Researcher: The target is a Mov34/MPN/PAD-1 family protein from Paenibacillaceae.

Target sequence: MNTLTMTSSCYKEILTYGYANLPFESCGVIASSNGERIDTFIPIINDHPNPLHYFSFQPQSWINTLYQLQRNNLQLIGYMHTHPNEEALPSSLDTIGFDNQQQQLLCIVSYKQKDSPYIRLYQHLPTKGMKDYPLMLT

Starting nanobody, numbered sequentially along its chain: EVQLVESGGGLVQAGGSLRLFCAASGFTVSDYPMAWLRQAPGKRREWVALILTDGSTYYADSVKDRFTISRDNAKNTVSLQMNSLKPEDTAIYFCARGRGFMINLWGQGTQVTVSS

In silico complex, binder last:
Amino acid sequence: MNTLTMTSSCYKEILTYGYANLPFESCGVIASSNGERIDTFIPIINDHPNPLHYFSFQPQSWINTLYQLQRNNLQLIGYMHTHPNEEALPSSLDTIGFDNQQQQLLCIVSYKQKDSPYIRLYQHLPTKGMKDYPLMLT
Amino acid sequence: EVQLVESGGGLVQAGGSLRLFCAASGFTVSDYPMAWLRQAPGKRREWVALILTDGSTYYADSVKDRFTISRDNAKNTVSLQMNSLKPEDTAIYFCARGRGFMINLWGQGTQVTVSS
């Protein structure tokens, strides 16, 4: 099983950000400065008109994130969003072309149990859909 | 079936120009953010140019003022005009579609080689 690790500080930052935005869904990207560890979380403003149940990247926030990733030589690892009242299970996603060019992870945070929130990672596989990706902290 | 197919790559001398095309099928390009990215040998894939649904365009610093992304809604295509090409522009160029600004569809890529 191929594993990128996640730093404990990044893990805590993701949880803290998502908690602070409850009851709304939060979103953002996860990135790596070295291609081996997920060490960076960049939040993106959720501008969906119904943020209790959905998210959408605010365009300017997303554009700023793209520039930040490039200017700081950060590798985009995947996309994050939160489930304020649901388990960290992926919803239906359009996965056509999702993994034929690079490995991208889906990072979902659950606050269904607010005193024990958790993060799951998923990877799209061409023949199997979304598969659990092991989360290894460092 | 939803697809993106890139074309227009090739060998060009430094200082020259090249125009890439991306043909979309199964969806309307003006309904999604569309992007060009590139990957040089041994390098990470990097975004190059972006066009949003409202027509706004954005460019990576390395290509600003040399490259132009545009959209032809009648032909359902996105294109990338590349001027003043440099050897460091040598890469496989990919067309991509965003959904909620997550990239969820990629083409197979077209090779651009800039000789000195």
């Amino acid at each position: 099983m191929n594993t990128l690790t996640m730093t404990s500080s990044c893990y805590k930052e993701i949880l803290t950000y998502g908690y602070a935005n409850l009851p709304f869904e939060s979103c953002g990207v996860i990135a790596s400065s070295n291609g081996e560890r997920i060490d960076t979380f960049i939040p993106i403003i959720n501008d969906h008109p119904n943020p209790l149940h959905y998210f959408s990247f605010q365009p300017q926030s997303w554009i700023n994130t793209l520039y930040q990733l490039q200017r700081n030589n950060l590798q985009l690892i995947g996309y994050m969003h939160t489930h304020p009242n649901e388990e960290a299970l992926p919803s239906s996603l359009d996965t056509i072309g999702f993994d034929n060019q690079q490995q991208q992870l889906l990072c979902i945070v659950s606050y269904k149990q607010k005193d024990s929130p958790y993060i799951r990672l998923y990877q799209h596989l061409p023949t199997k859909g979304m598969k659990d990706y092991p989360l290894m902290l460092t | 079936e939803v697809q993106l197919v890139e074309s227009g790559g090739g060998l060009v001398q430094a200082g020259g120009s090249l125009r890439l095309f991306c043909a979309a099928s199964g969806f309307t390009v003006s309904d999604y953010p569309m992007a060009w990215l590139r990957q040089a040998p041994g390098k990470r894939r990097e975004w190059v140019a972006l066009i949003l649904t409202d027509g706004s365009t954005y460019y990576a610093d390395s290509v600003k003022d040399r490259f132009t992304i545009s959209r032809d809604n009648a032909k359902n295509t996105v294109s990338l005009q590349m001027n003043s090409l440099k050897p460091e522009d040598t890469a496989i160029y990919f067309c991509a579609r965003g959904r909620g600004f997550m990239i969820n569809l990629w083409g197979q890529g077209t090779q651009v080689t800039v000789s000195s």

Modeller: All structures and outcomes here are computed predictions, untested by experiment.

Researcher: Is the binder improved by Leu52Phe with Tyr58Phe?

Modeller: It appears not; predicted binding is far worse. In the starting binder's CDR2, Leu52 grazes target Pro59, Trp62 and Ile63, while Tyr58 rests against target Ile63. The mutant cannot be placed reliably on the target. A ring at position 52 may crowd this target helix, but the two mutations are not separated.

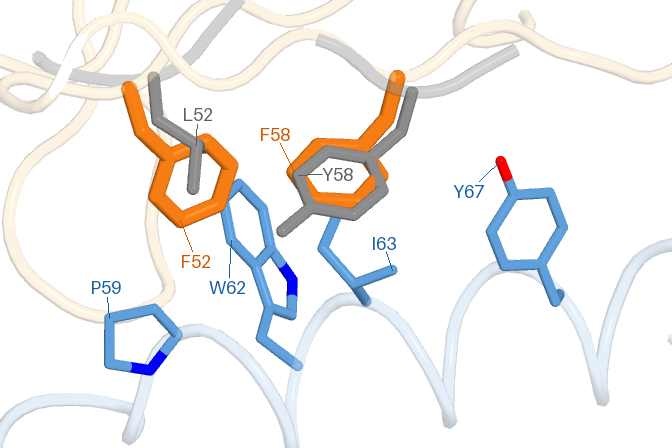
Leu52Phe and Tyr58Phe, with old side chains gray and new ones orange, beside target Pro59, Trp62, Ile63 and Tyr67 in blue. In every panel, a dashed line is a polar contact in that particular model; the text goes by what most predictions agree on, which may be fewer bonds.

Researcher: Back on the starting design, what is the impact of Tyr58Phe, Gly98Arg and Met102Gly?

Modeller: Predicted binding strength falls sharply, and no dependable complex emerges. In the binder's CDR3, Gly98 has no lasting contact, but Met102 lies against target Phe57 and Tyr79. Removing a hydrophobic side chain from those rings is a plausible cause, though the other mutations may contribute.

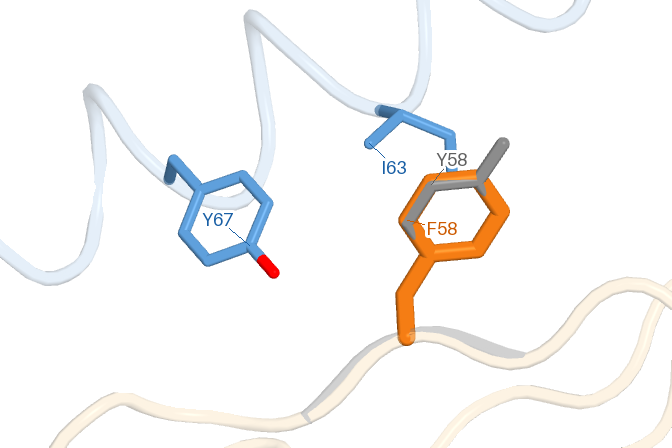
Tyr58Phe, overlaid on the earlier pose, with target Ile63 and Tyr67.

Researcher: Do Arg99Ser and Phe101Gln weaken or strengthen the grip?

Modeller: They are predicted to weaken it, so the starting design remains the current lead. In CDR3, binder Arg99 has no stable partner, whereas binder Phe101 touches target Phe57, Pro59 and Trp62 and hydrogen-bonds to that tryptophan through its backbone. The mutant's placement is uncertain, but polar glutamine probably suits this hydrophobic patch poorly.

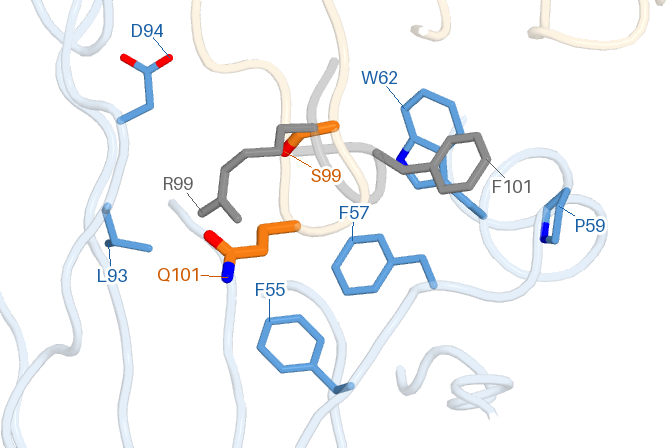
Phe101Gln and Arg99Ser, overlaid on the earlier pose, with target Phe55, Phe57, Pro59 and Trp62.

Researcher: Are Leu50Tyr, Tyr58Phe and Arg97Gly tolerated without loss of affinity?

Modeller: Yes, and predicted affinity even improves, making this the current lead. In CDR2, binder Tyr50 keeps leucine's contacts with target Trp62 and Ile63, adds a hydrogen bond to that tryptophan and reaches target Leu66. Binder Phe58 meets target Gln60 as well as Ile63. Binder position 97 has no lasting contact either way.

The whole binder also shifts. Its Arg45 gains a salt bridge to target Asp99, its Leu52 settles against target Pro59, and its Phe101 trades target Pro59 for Phe55. Hydrogen bonds from binder Arg44 and Trp47 to target Asn73 and Gln70, respectively, disappear. No single mutation can take the credit.

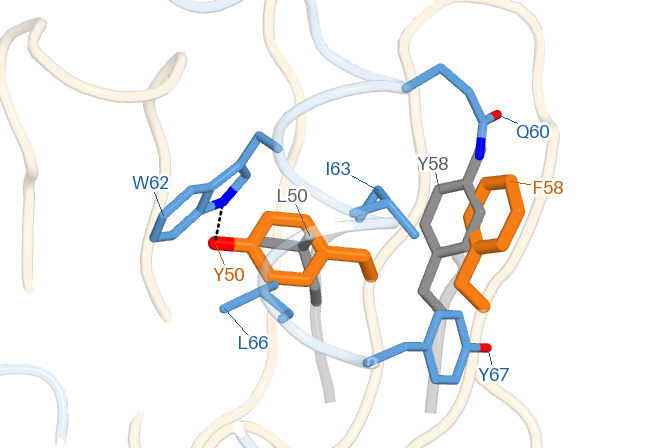
Leu50Tyr and Tyr58Phe with target Gln60, Trp62, Ile63, Leu66 and Tyr67.

Researcher: Is a mutant with Pro33Ile, Gly98Arg and Arg99Asp likely to gain or lose affinity?

Modeller: It is predicted to gain, and all three mutations carry forward. None of the replaced residues holds a consistent contact. Now binder Ile33, in CDR1, leans on target Pro59, while binder Arg98 hydrogen-bonds to the backbone of target Phe57 and lies against target Trp62. Arginine's long side chain and hydrogen-bond donors suit that double role. Binder Asp99 finds no steady partner, so the gain plausibly reflects the other two.

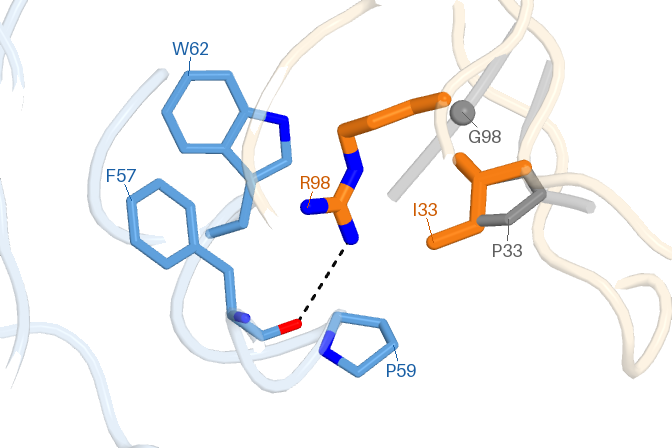
Gly98Arg and Pro33Ile with target Phe57, Pro59 and Trp62.

Researcher: Is the current lead improved by Tyr50Trp, Leu52Val and Met102Ile?

Modeller: It appears not; modelled binding is much worse, with no trustworthy pose. In the lead, binder Tyr50 and Leu52 cover the target helix from Pro59 to Leu66, and binder Met102 meets target Tyr79 and Phe98. All three replacements are hydrophobic, so shape may be the problem: tryptophan is bulkier, valine shorter and isoleucine less flexible.

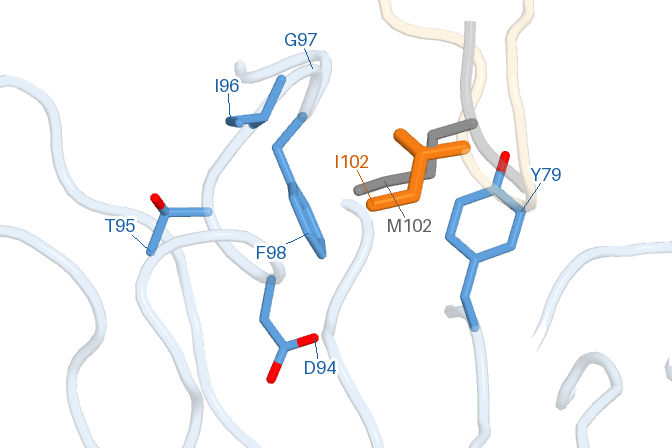
Met102Ile with target Tyr79 and the stretch from Asp94 to Phe98.

Researcher: How do Leu52Ala, Phe58His and Tyr59Gln affect binding strength?

Modeller: It drops steeply in the prediction, leaving the new contacts unknown. The lead's Leu52 and Phe58 together cover target Pro59, Gln60 and Ile63, and its Tyr59 backbone hydrogen-bonds to target Tyr67. Small alanine and more polar histidine probably give that helix too little hydrophobic cover.

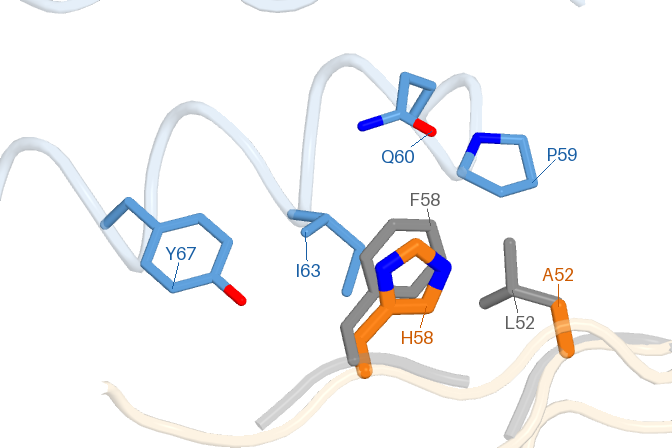
Phe58His and Leu52Ala, overlaid on the earlier pose, with target Pro59, Gln60, Ile63 and Tyr67.

Researcher: Do Arg98Lys, Gly100Glu and Ile103Phe tighten or loosen the grip?

Modeller: They loosen the modelled grip. Binder Lys98 still touches target Trp62 but lacks arginine's hydrogen bond to target Phe57. Binder Glu100 turns glycine's glancing contacts into packing against target Ser56 and a backbone-to-backbone bond with target Phe57. Binder Phe103, like isoleucine, only brushes target Gly97 and Phe98. The lost arginine bond may outweigh the gains.

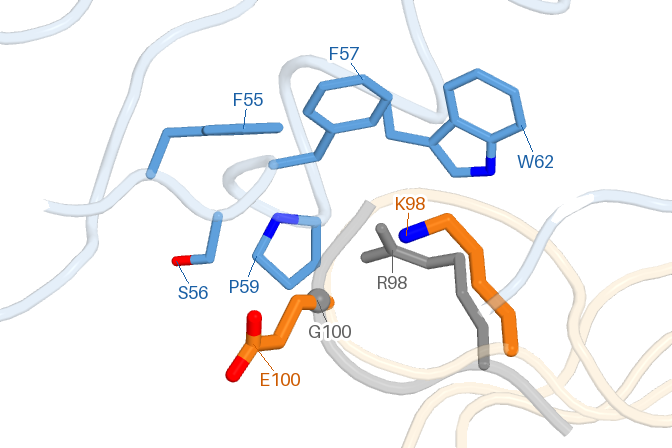
Arg98Lys and Gly100Glu with target Phe55, Ser56, Phe57, Pro59 and Trp62.

Researcher: Can the binder take Tyr50Ile, Phe58Ile and Gly100Ser without losing affinity?

Modeller: No, the predicted loss is large, and no pose is convincing. The lead's Tyr50 and Phe58 rings span target Gln60, Trp62, Ile63 and Leu66. Isoleucine branches close to the backbone and may fit that surface badly. Serine could also restrict CDR3 where binder Gly100 skims target Ser56 and Phe57.

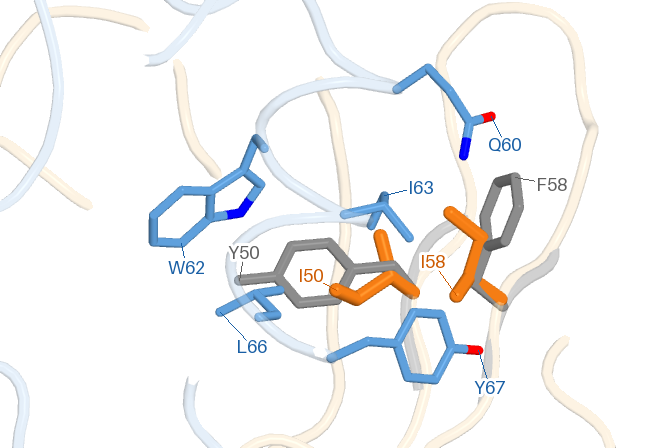
Tyr50Ile and Phe58Ile, overlaid on the earlier pose, with target Gln60, Trp62, Ile63, Leu66 and Tyr67.

Researcher: Assess whether Phe101Pro with Met102Gly is likely to gain or lose affinity.

Modeller: It is expected to lose affinity. Binder Pro101 retains phenylalanine's contacts with target Phe55 and Phe57 but misses target Tyr79. Binder Gly102 only grazes target Tyr79 and Gly97, where methionine presses against target Tyr79 and Phe98. These target rings seem to need larger hydrophobic partners.

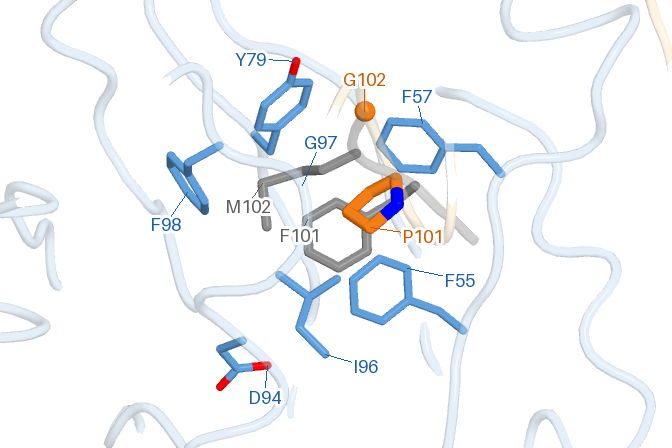
Phe101Pro and Met102Gly with target Phe55, Phe57, Tyr79, Gly97 and Phe98.

Researcher: Do Phe58Glu, Gly100Ser and Asn104Ile improve the binder?

Modeller: Apparently not; computed binding is far worse, without a reliable complex, so the current lead stands. Its Gly100 and Asn104 touch the target only lightly, whereas its Phe58 sits against target Gln60 and Ile63. A negative charge beside that isoleucine is a likely liability, although it is not tested alone.

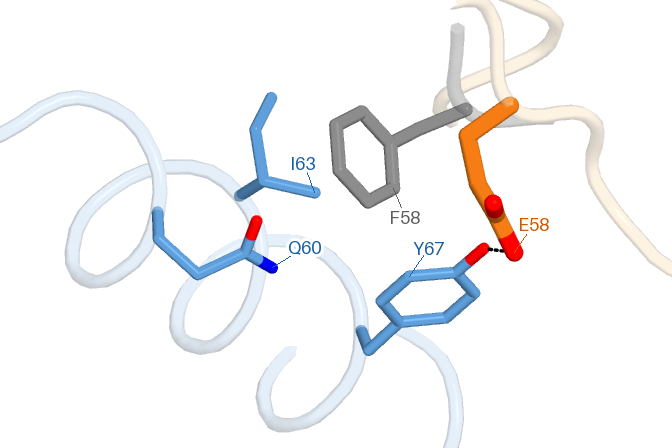
Phe58Glu with target Gln60, Ile63 and Tyr67.

Researcher: Identify the impact of Tyr50Leu and Gly97Arg on binding strength.

Modeller: Predicted binding strength increases, and this becomes the current lead. Both mutations restore starting residues. Binder Leu50 stays against target Trp62 and Ile63, giving up tyrosine's hydrogen bond and its reach to target Leu66. Binder Arg97, like glycine, has no stable contact.

Elsewhere, binder Ile33 gains target Trp62, and binder Trp47 gains packing and a backbone hydrogen bond with target Gln70. The smaller leucine may let its neighbours settle, or the arginine may support CDR3; contacts at the mutated positions alone do not explain the gain.

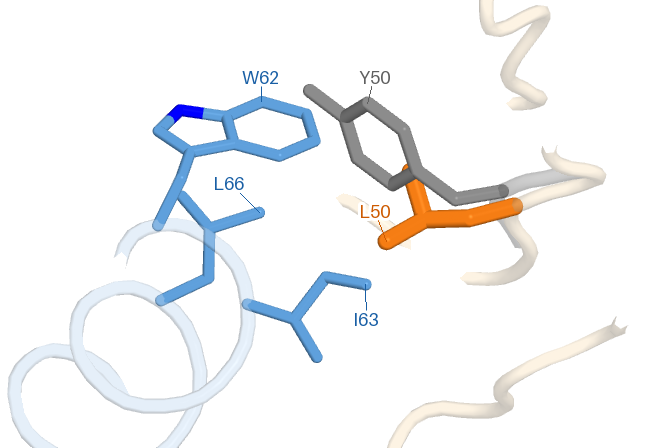
Tyr50Leu with target Trp62, Ile63 and Leu66.

Researcher: Is the grip weaker or stronger with Arg98Lys, Gly100Ala and Phe101Leu?

Modeller: Much weaker, as modelled. The current lead hydrogen-bonds to the backbone of target Phe57 through both its Arg98 side chain and its Gly100 backbone, and the mutant keeps neither bond. Binder Leu101 still meets target Phe55 and Phe57 but loses target Tyr79. These conservative-looking swaps probably add up because they disturb the same patch.

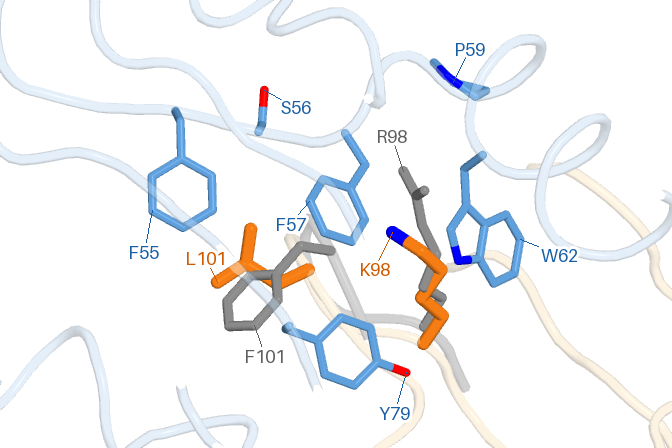
Phe101Leu and Arg98Lys with target Phe55, Phe57, Trp62 and Tyr79.

Researcher: Are Tyr59Asn and Asn104Glu tolerated with affinity intact?

Modeller: No, predicted affinity falls. Binder Asn59 preserves the backbone hydrogen bond to target Tyr67, and binder Glu104 rests on target Gly97 just as asparagine does. The contacts leave this loss unexplained.

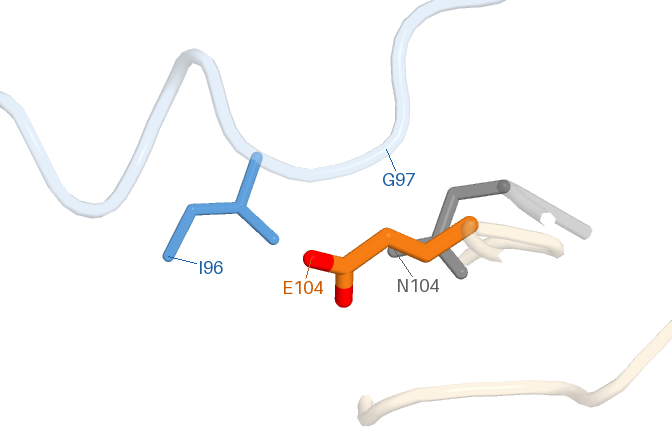
Asn104Glu with target Ile96 and Gly97.

Researcher: Is affinity likely to rise or fall with Phe58Lys and Arg98Ile?

Modeller: It is expected to fall heavily, and the binder's position becomes uncertain. Lysine puts a charge where binder Phe58 covers target Ile63, and isoleucine's side chain cannot supply the hydrogen bond from binder Arg98 to target Phe57. Either could account for the drop.

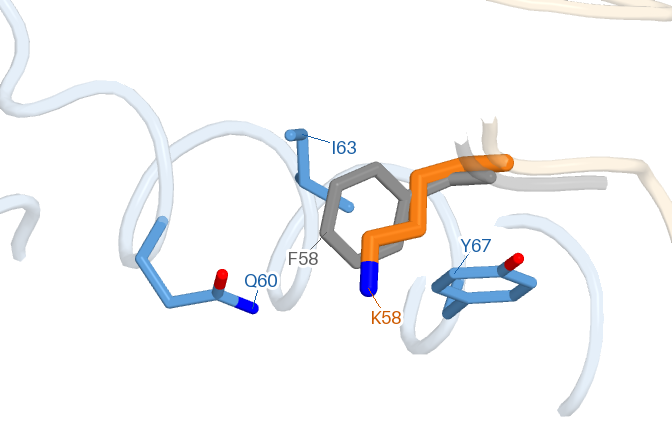
Phe58Lys with target Gln60, Ile63 and Tyr67.

Researcher: Is the binder better with Leu50Val, Arg98Pro and Gly100Leu?

Modeller: It appears not; predicted binding is far poorer, with no credible pose. Valine shortens the binder side chain facing target Trp62 and Ile63. Proline and leucine replace the CDR3 residues that hydrogen-bond to target Phe57, and both restrict the backbone, so the loop may no longer fit.

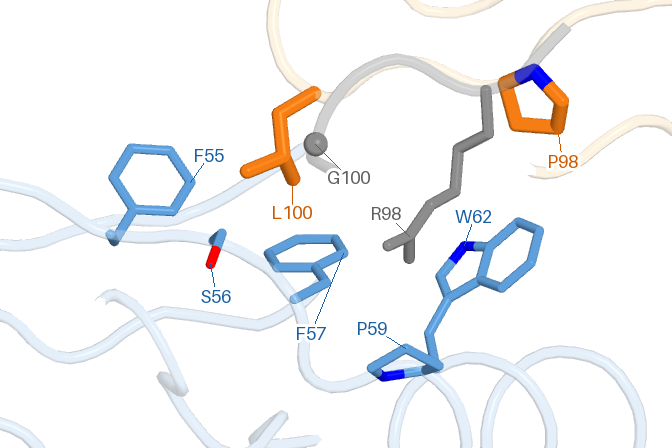
Gly100Leu and Arg98Pro, overlaid on the earlier pose, with target Phe55, Ser56, Phe57, Pro59 and Trp62.

Researcher: What do Leu50Gln and Phe58Leu do to binding strength?

Modeller: Computed binding strength decreases greatly, and the mutant has no dependable placement. The lead's Leu50 and Phe58 both contact target Ile63, with the leucine also touching target Trp62. Introducing a polar amide while removing a ring probably spoils that hydrophobic fit.

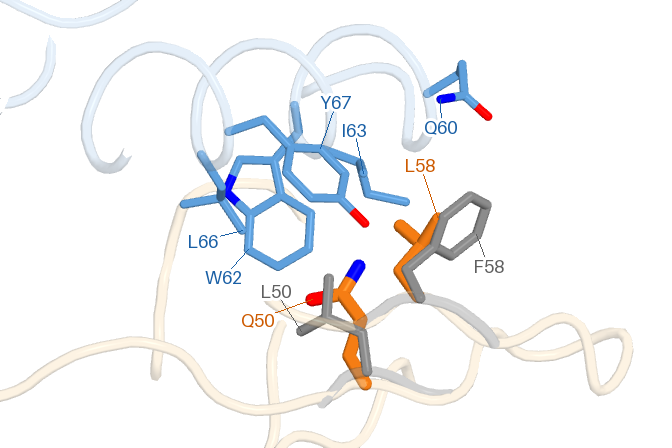
Leu50Gln and Phe58Leu, overlaid on the earlier pose, with target Gln60, Trp62, Ile63, Leu66 and Tyr67.

Researcher: Do Phe101Pro and Ile103Val strengthen or weaken the grip?

Modeller: They weaken the predicted grip severely. Binder Pro101 keeps target Phe57 but loses target Phe55 and Tyr79. Binder Val103 gives up isoleucine's contact with target Trp62 and merely brushes target Gly97 and Phe98. Binder Ile33 and Trp47 also lose packing against target Pro59 and Gln70, respectively, and binder Gly100 loses its backbone bond, suggesting that the disturbance spreads across the interface.

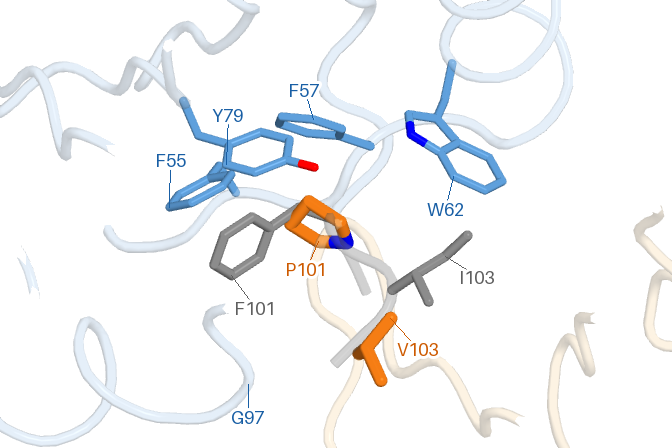
Phe101Pro and Ile103Val with target Phe55, Phe57, Trp62, Tyr79 and Gly97.

Researcher: Which design is best overall?

Modeller: The lead produced by Tyr50Leu and Gly97Arg. It differs from the start by Pro33Ile, Tyr58Phe, Gly98Arg and Arg99Asp, and is predicted to bind far better, with a confidently modelled interface.

Its sequence: EVQLVESGGGLVQAGGSLRLFCAASGFTVSDYIMAWLRQAPGKRREWVALILTDGSTFYADSVKDRFTISRDNAKNTVSLQMNSLKPEDTAIYFCARRDGFMINLWGQGTQVTVSS

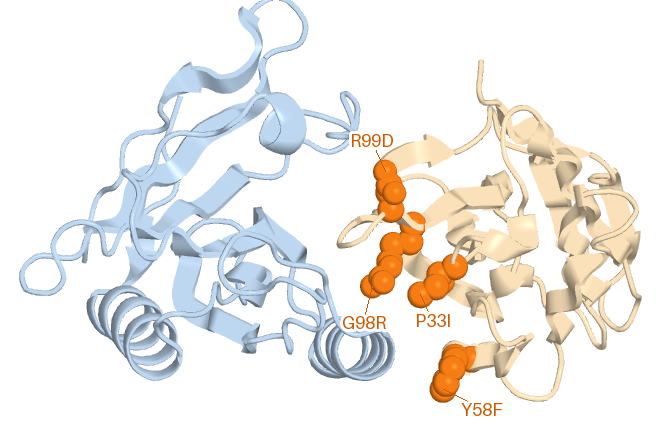
The final complex, with the target pale blue, the binder pale orange and side chains that differ from the start as orange spheres.

Researcher: What does this target want from a binder?

Modeller: The predictions favor well-fitted hydrophobic cover over target Pro59, Trp62 and Ile63, supplied by binder Ile33, Leu50, Leu52, Phe58 and Ile103. Tyrosine also appears workable at binder position 50. Further along that helix, binder Trp47 lies against target Leu66, Tyr67 and Gln70, the binder's Tyr59 backbone bonds to target Tyr67, and binder Asp61 forms a salt bridge with target Arg71.

In CDR3, they favor binder Arg98 and Gly100 for hydrogen bonds to the backbone of target Phe57. Beside those, they favor the binder's aromatic Phe101 and flexible Met102 against target Phe55, Phe57, Tyr79 and Phe98.

Because the mutations come in groups, these preferences are inferences: Tyr58Phe and Gly98Arg each occur in both poorer and better mutants. With that caution, the predictions argue against charge at binder position 58, glutamine at 50, resizing Leu52, replacing Arg98 even with lysine, adding a side chain at 100, and shrinking the hydrophobic residues at 101 and 102.